# Fitting a nanobody to a helical surface of mixed chemistry

A helical surface that mixes hydrophobic, polar and charged side chains poses a chemical problem: a binder must cover the greasy groups while replacing the hydrogen bonds that their polar neighbours made with water. Here that surface belonged to a DUF3791 domain-containing protein from Prevotellaceae, and the binder was a nanobody. All structures and outcomes below were computed, and none came from a binding measurement.

Target sequence: MSKQVMDRIEYLVLLVAEFAAHNRVSEAKAYRYLNQYGALALCDKHYNVMHTLSVEENIQTLREYCQRRGGNL

Starting nanobody: EVQLAESGGGLVEPGGSLRLSCAASGRPISDYDVGWGRQAPGKQRELVATITTGGDTFYVDSVKGRFTISRDNAKNTVYLQMNSLKPEDTAVYYCNAANARSPDPDGSSWGQGTQVTVSS

Predicted starting complex, target first:
Amino acid sequence: MSKQVMDRIEYLVLLVAEFAAHNRVSEAKAYRYLNQYGALALCDKHYNVMHTLSVEENIQTLREYCQRRGGNL
Amino acid sequence: EVQLAESGGGLVEPGGSLRLSCAASGRPISDYDVGWGRQAPGKQRELVATITTGGDTFYVDSVKGRFTISRDNAKNTVYLQMNSLKPEDTAVYYCNAANARSPDPDGSSWGQGTQVTVSS
């Protein structure tokens, strides 16, 4: 597995864990929630810019993205 | 290393429009995914919009429908067209270029920022 693929996976894992912490839910729930609303696909498509941003910037973006699509977290 | 210079900011009334430019030098902007962020006084910087090398775009909810990101690779420039401006849009706007082809994450760059002020 290439370093770039590992870095991308590590970023997504970190982001799920941080989203879970910020919203006080389990990581499993955070993963299902973010996946349900397309937020993980968003992060993958725009990874090159998004991974250069802070965790707080990314969490704010993902929360708003999901809420616009009917999410409650 | 790509260098970025933001321009086009200024003072505008609510409902007005501005076009920001992110001019690249040193490297062709066509190799980069580009994002616009903004930072208001006392707040953390927030993402505004992104465009990939392939032209896919994303906008945060607060600007969707009002802002348009575009690229002009021949001019080595990315634009942010901002319409229907609100006082909440007041911030320093920064562009960021992340190399879409490089394995090195240190290939990203930020500009110096351009001030946008929307006052009633």

Numbering runs sequentially along each chain, not by an antibody scheme. In the starting model, binder Phe58, in the CDR2 loop, lay against target Leu42, His46, Thr61 and Tyr65. Binder Asp33, Thr50 and Asn96 hydrogen-bonded to target Asn48, His46 and Thr52, respectively. Each variant was made from, and compared with, the best design so far, called the parent sequence.

## 1. Pro105 to Trp

Mutating Pro105 to Trp in CDR3 left predicted binding essentially unchanged. Both residues only grazed target His51, so the large indole ring found no new surface to cover. The parent sequence was kept.

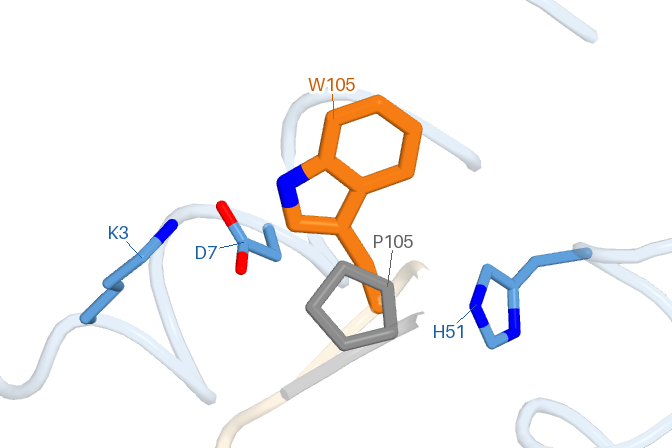
Pro105 to Trp near target Lys3, Asp7 and His51, with the old side chain gray, the new one orange and target residues blue. In every panel, a dashed line is a polar contact in that particular model; some don't hold up in repeat predictions, and the text doesn't count them.

## 2. Gly35 to His

Gly35 to His, in CDR1, was predicted to be severely damaging. Glycine had sat at the edge of target Val49, and the variant could not be placed reliably on the target. There was probably no room for a ring.

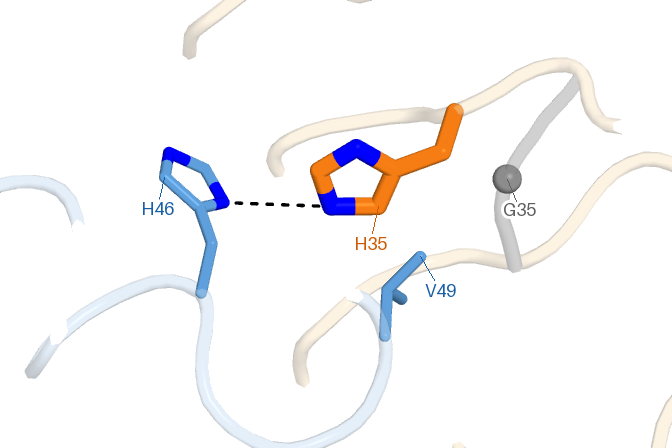
Gly35 to His beside target His46 and Val49.

## 3. Phe58 to Lys and Pro103 to Ala

The variant combining Phe58 to Lys with Pro103 to Ala scored far below the parent sequence. Phe58 had occupied the patch around target Leu42 and Tyr65, while Pro103 in CDR3 had rested on target Gln4. No dependable complex emerged. Burying a charge in place of a ring could be costly, but the mutations were not tested separately.

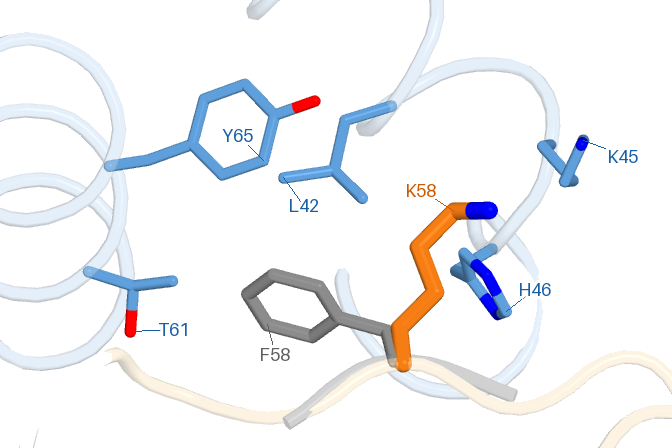
Phe58 to Lys, laid onto the earlier pose, among target Leu42, His46, Thr61 and Tyr65.

## 4. Ser102 to Asn and Pro105 to Glu

Together, Ser102 to Asn and Pro105 to Glu were predicted to be tolerated, but were not kept. The original CDR3 residues had only brushed target Gln4 and His51, respectively, and neither replacement held a lasting contact. There was apparently little to lose.

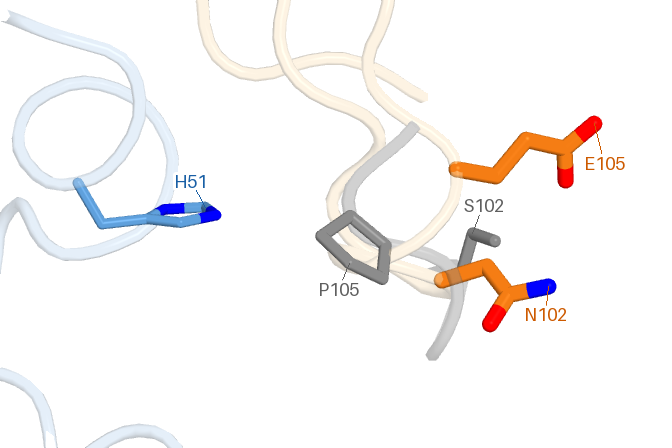
Ser102 to Asn and Pro105 to Glu, with target His51.

## 5. Asp104 to Arg

Predicted binding was about the same after Asp104 to Arg, and the parent sequence stood. Neither side chain engaged the target consistently from this CDR3 position, which may explain why even a charge reversal mattered so little.

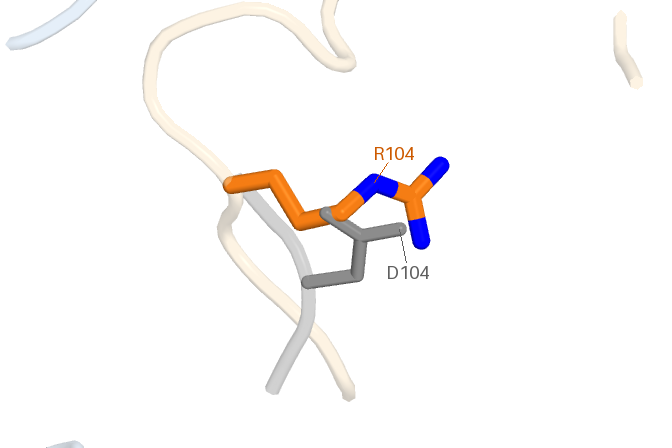
Asp104 to Arg, with no target residue near enough to draw.

## 6. Ala98 to Leu

With Ala98 to Leu in CDR3, predicted affinity decreased. The alanine had fitted against target Asn48 and Val49, whereas the variant's placement was uncertain. A longer, branched side chain may have crowded this close approach.

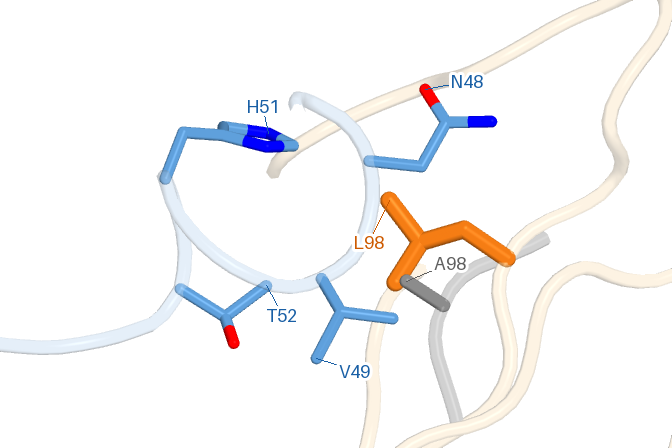
Ala98 to Leu near target Asn48, Val49, His51 and Thr52.

## 7. Ala100 to Ser

Ala100 to Ser improved predicted binding and entered the parent sequence. Alanine had only skimmed target Asn48. Serine leaned on target Gln4 and formed a backbone hydrogen bond to Asn48, although binder Ser108 lost its contact with target Thr52. Because the new bond used the main chain, serine may have helped by adjusting how CDR3 lay.

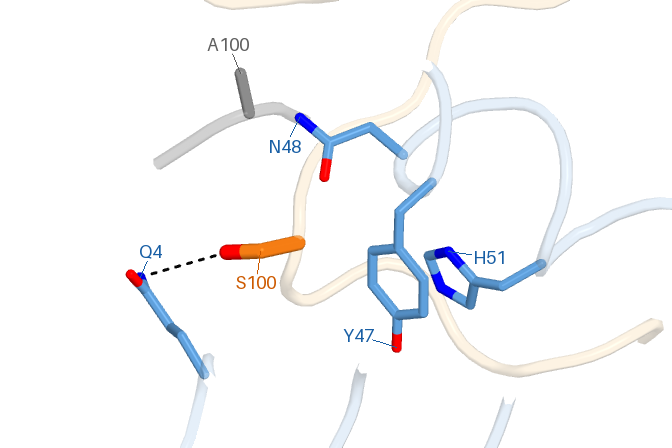
Ala100 to Ser near target Gln4 and Asn48, with the old binder laid onto the new pose.

## 8. Thr52 to Leu

Changing the binder's Thr52 to Leu, in CDR2, was predicted to weaken binding greatly. Leucine pressed against target Lys45 and His46, which threonine had scarcely reached, but the salt bridge from binder Arg45 to target Glu57 disappeared. Added bulk may have bought local contact at the expense of the fit elsewhere.

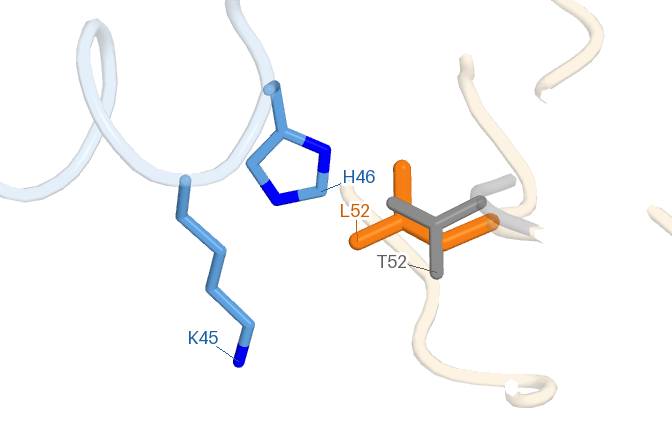
Binder Thr52 to Leu beside target Lys45 and His46.

## 9. Ser100 to Gly

Ser100 to Gly reduced predicted binding. The contact with target Gln4 and the hydrogen bond to target Asn48 gave way to a faint touch on Asn48. Glycine can make the same backbone bonds as serine, so the loss suggested that the side chain had helped position the loop.

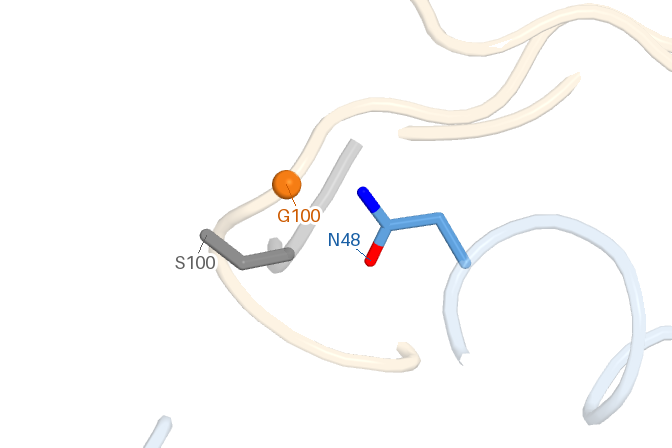
Ser100 to Gly near target Asn48, with the old binder laid onto the new pose.

## 10. Asp56 to Glu and Ser100 to Thr

When Asp56 to Glu accompanied Ser100 to Thr, predicted affinity decreased sharply. The longer acid in CDR2 stayed against target Lys45 and added a salt bridge to it. Thr100, however, lacked serine's backbone hydrogen bond and only grazed target Gln4 and Asn48. Its branching may have disturbed CDR3, though neither mutation was isolated.

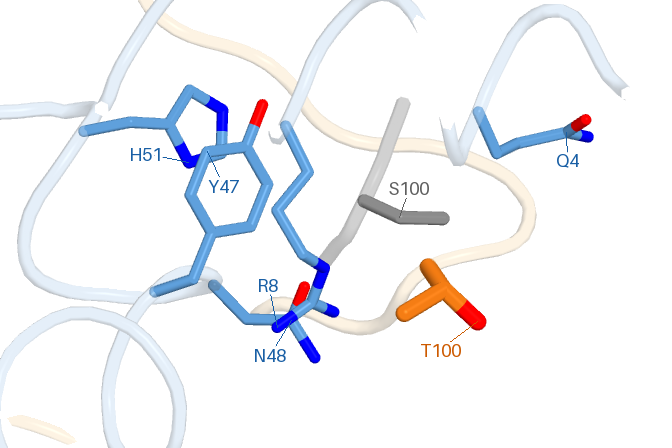
Ser100 to Thr near target Gln4, Tyr47 and Asn48.

## 11. Asp104 to Arg

Asp104 to Arg, now made alongside Ser100, was predicted to strengthen binding and was carried forward. Aspartate had lightly touched target His51, and arginine extended this loose contact to target Glu10 and Tyr11. Attraction to Glu10 was plausible, although no salt bridge appeared at this stage. The same mutation had been neutral in variant 5, suggesting that Ser100 had brought the position within reach.

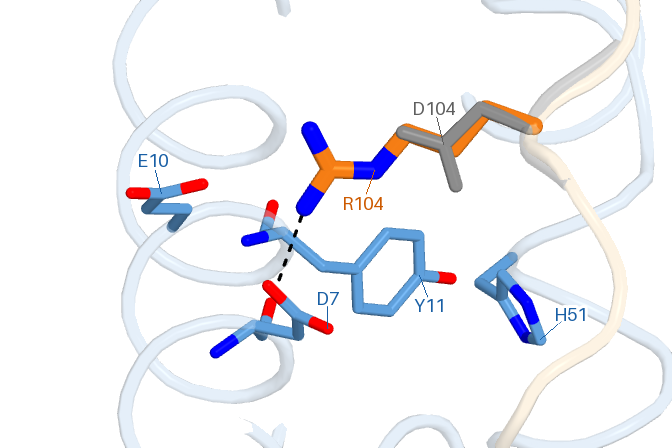
Asp104 to Arg near target Asp7, Glu10, Tyr11 and His51.

## 12. Arg104 to Tyr

The Arg104 to Tyr variant scored below the parent sequence. Tyrosine lay more firmly against target His51 but gave up the light contacts with target Glu10 and Tyr11. Near that acid, a positive charge seemed more useful than an aromatic ring.

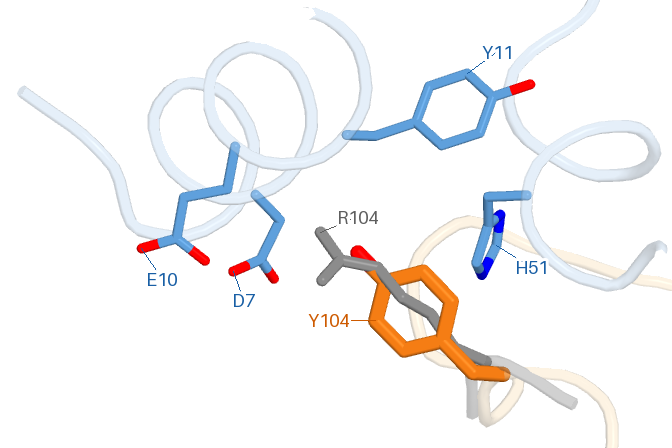
Arg104 to Tyr near target Asp7, Glu10, Tyr11 and His51.

## 13. Phe58 to Ile and Ser100 to Thr

Pairing Phe58 to Ile with Ser100 to Thr was predicted to be highly damaging. This replaced both the ring against target Leu42 and Tyr65 and the serine whose backbone bonded to target Asn48. No trustworthy binding geometry resulted, and either mutation could have been responsible.

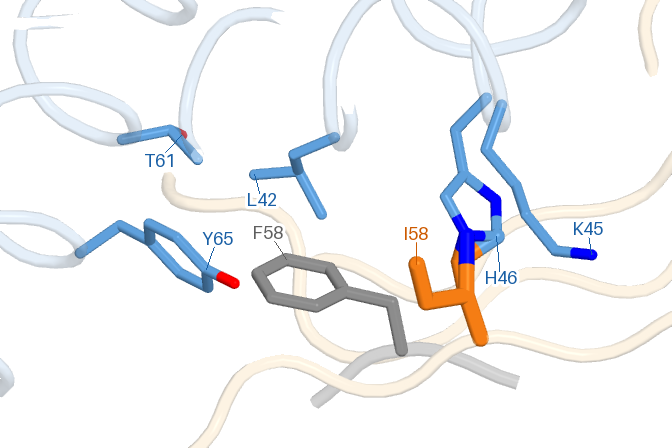
Phe58 to Ile among target Leu42, His46, Thr61 and Tyr65.

## 14. Phe58 to His

Phe58 to His alone greatly reduced predicted binding. Histidine still met target Leu42, His46 and Tyr65 but no longer reached Thr61, and a salt bridge gained between binder Asp61 and target Arg68 did not compensate. The patch appeared to prefer the larger, less polar ring.

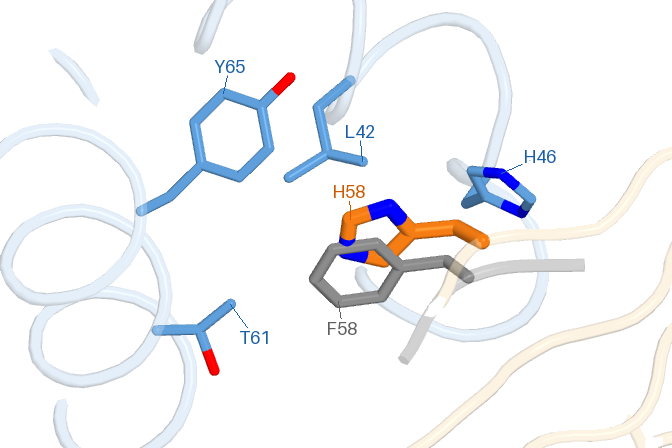
Phe58 to His among target Leu42, His46, Thr61 and Tyr65.

## 15. Asn99 to Leu

After Asn99 to Leu in CDR3, predicted affinity decreased steeply. Locally, light contact with target Asn48 and His51 merely narrowed to Asn48. Further along, binder Ser102 lost a backbone hydrogen bond to target His51, and binder Pro105 left target Thr52 and Leu53. Binder Asp61, Ala98 and Ser108 regained earlier contacts, but the loop had probably settled less favorably overall.

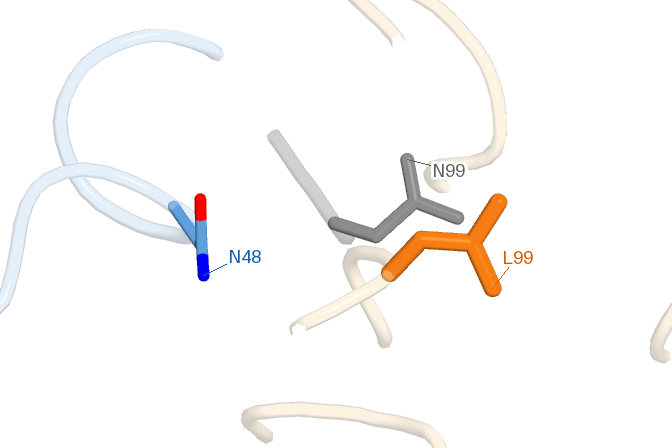
Asn99 to Leu beside target Asn48.

## 16. Asp33 to Tyr

Asp33 to Tyr, in CDR1, scored far below the parent sequence. Aspartate had nestled against target Asn48 and hydrogen-bonded to it, while the variant had no reliable placement. A bulky phenol probably could not reproduce that short polar link.

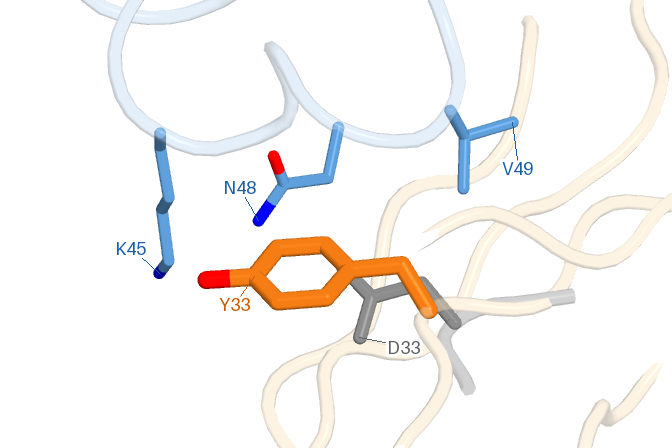
Asp33 to Tyr near target Lys45, Asn48 and Val49.

## 17. Asn99 to Pro and Ser100 to Ala

Asn99 to Pro with Ser100 to Ala was predicted to weaken binding severely. The nanobody shifted, and the backbone hydrogen bond to target Asn48 passed from binder position 100 to 99. Among other changes, binder Ser102 lost its bond to target His51, binder Asp61 switched from target Arg69 to Arg68, and binder Asp56 gained a salt bridge to target Lys45. The cost could not be assigned to one mutation.

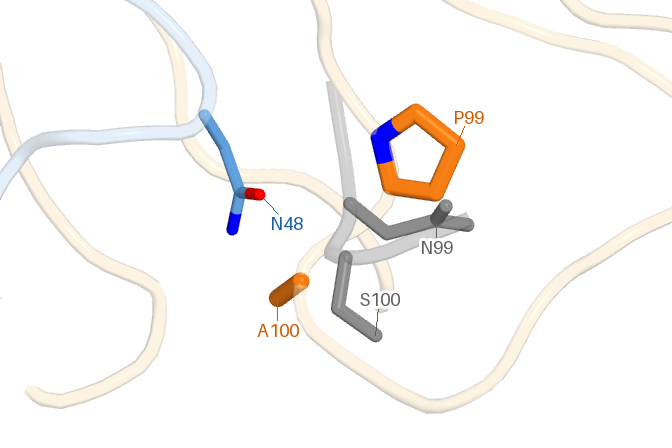
Asn99 to Pro and Ser100 to Ala near target Asn48, with the old binder laid onto the new pose.

## 18. Asn99 to Thr and Pro105 to Trp

The combination of Asn99 to Thr and Pro105 to Trp was predicted to be advantageous and became the parent sequence. Threonine kept asparagine's light contacts with target Asn48 and His51. Where proline had rested on target Thr52 and Leu53, tryptophan covered Tyr11 and Val55. Backbone-to-backbone hydrogen bonds also joined binder Trp105 to target His51 and binder Asp106 to target Thr52. Tryptophan had been neutral in variant 1, so any benefit from it probably depended on the surrounding loop, and its share could not be separated from that of Thr99.

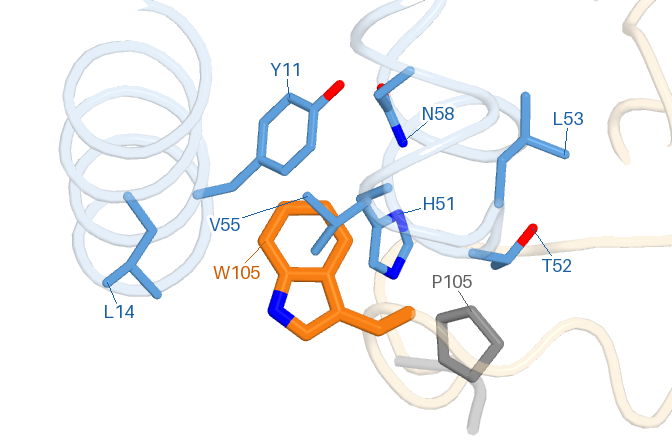
Pro105 to Trp among target Tyr11, His51, Thr52, Leu53 and Val55.

## 19. Asp33 to Met and Phe58 to Leu

Asp33 to Met plus Phe58 to Leu strongly reduced predicted binding, and the complex could not be modelled with confidence. Methionine lacked the carboxylate that had suited target Asn48, and leucine lacked the flat ring that had met target Leu42 and Tyr65. Either loss, or both, may have mattered.

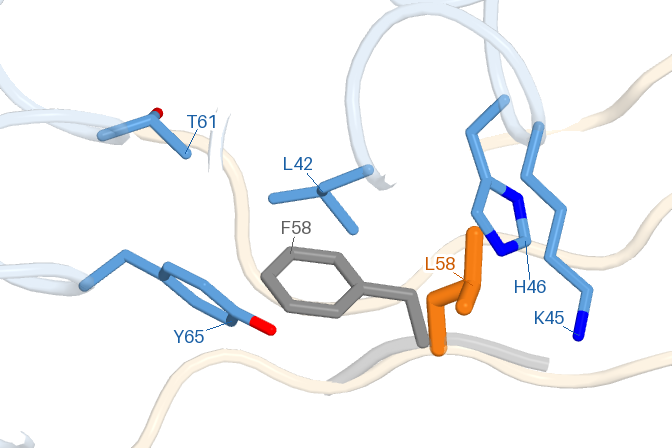
Phe58 to Leu, laid onto the earlier pose, among target Leu42, His46, Thr61 and Tyr65.

## The resulting design and the target's preferences

Variant 18 was the best overall, scoring far above the starting nanobody with a confidently modelled interface. It carried Asn99 to Thr, Ala100 to Ser, Asp104 to Arg and Pro105 to Trp, all in CDR3.

Final sequence: EVQLAESGGGLVEPGGSLRLSCAASGRPISDYDVGWGRQAPGKQRELVATITTGGDTFYVDSVKGRFTISRDNAKNTVYLQMNSLKPEDTAVYYCNAATSRSPRWDGSSWGQGTQVTVSS

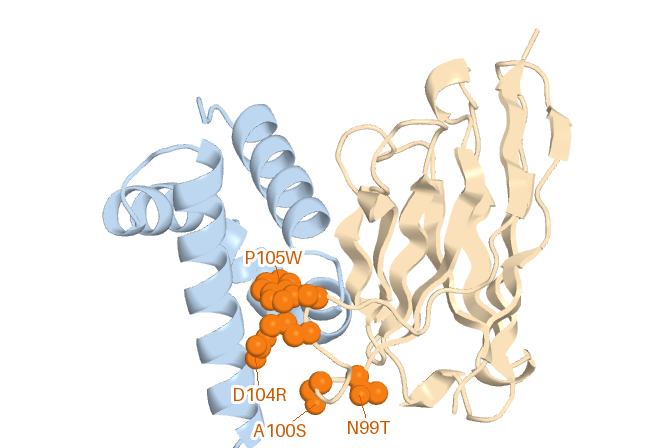
The final complex, with the target pale blue, the binder pale orange and side chains that differ from the start as orange spheres.

The predictions favored keeping a nonpolar aromatic ring at binder position 58 and a short acid at 33, facing target Asn48. Binder Thr50 and Asn96 kept their hydrogen bonds, framework Leu47 and Trp110 covered target Leu53, and framework Arg45 paired with target Glu57, although these positions were never varied.

In CDR3, the predictions favored serine at 100, with its backbone bonded to target Asn48, and a long, positive side chain at 104. In the final model, binder Arg104 lay against target Leu14 and His51 and formed a salt bridge with target Glu10. Tryptophan at 105, reaching target Tyr11 and Val55, was favored in the company of Thr99, with the loop backbone bonded to target His51 and Thr52.

The predictions argued against added bulk at binder positions 33, 35, 52 and 98, a polar ring at 58, leucine at 99 and glycine at 100. They favored new contacts that left the core of the interface intact, and an extra salt bridge or closer local packing was not enough by itself.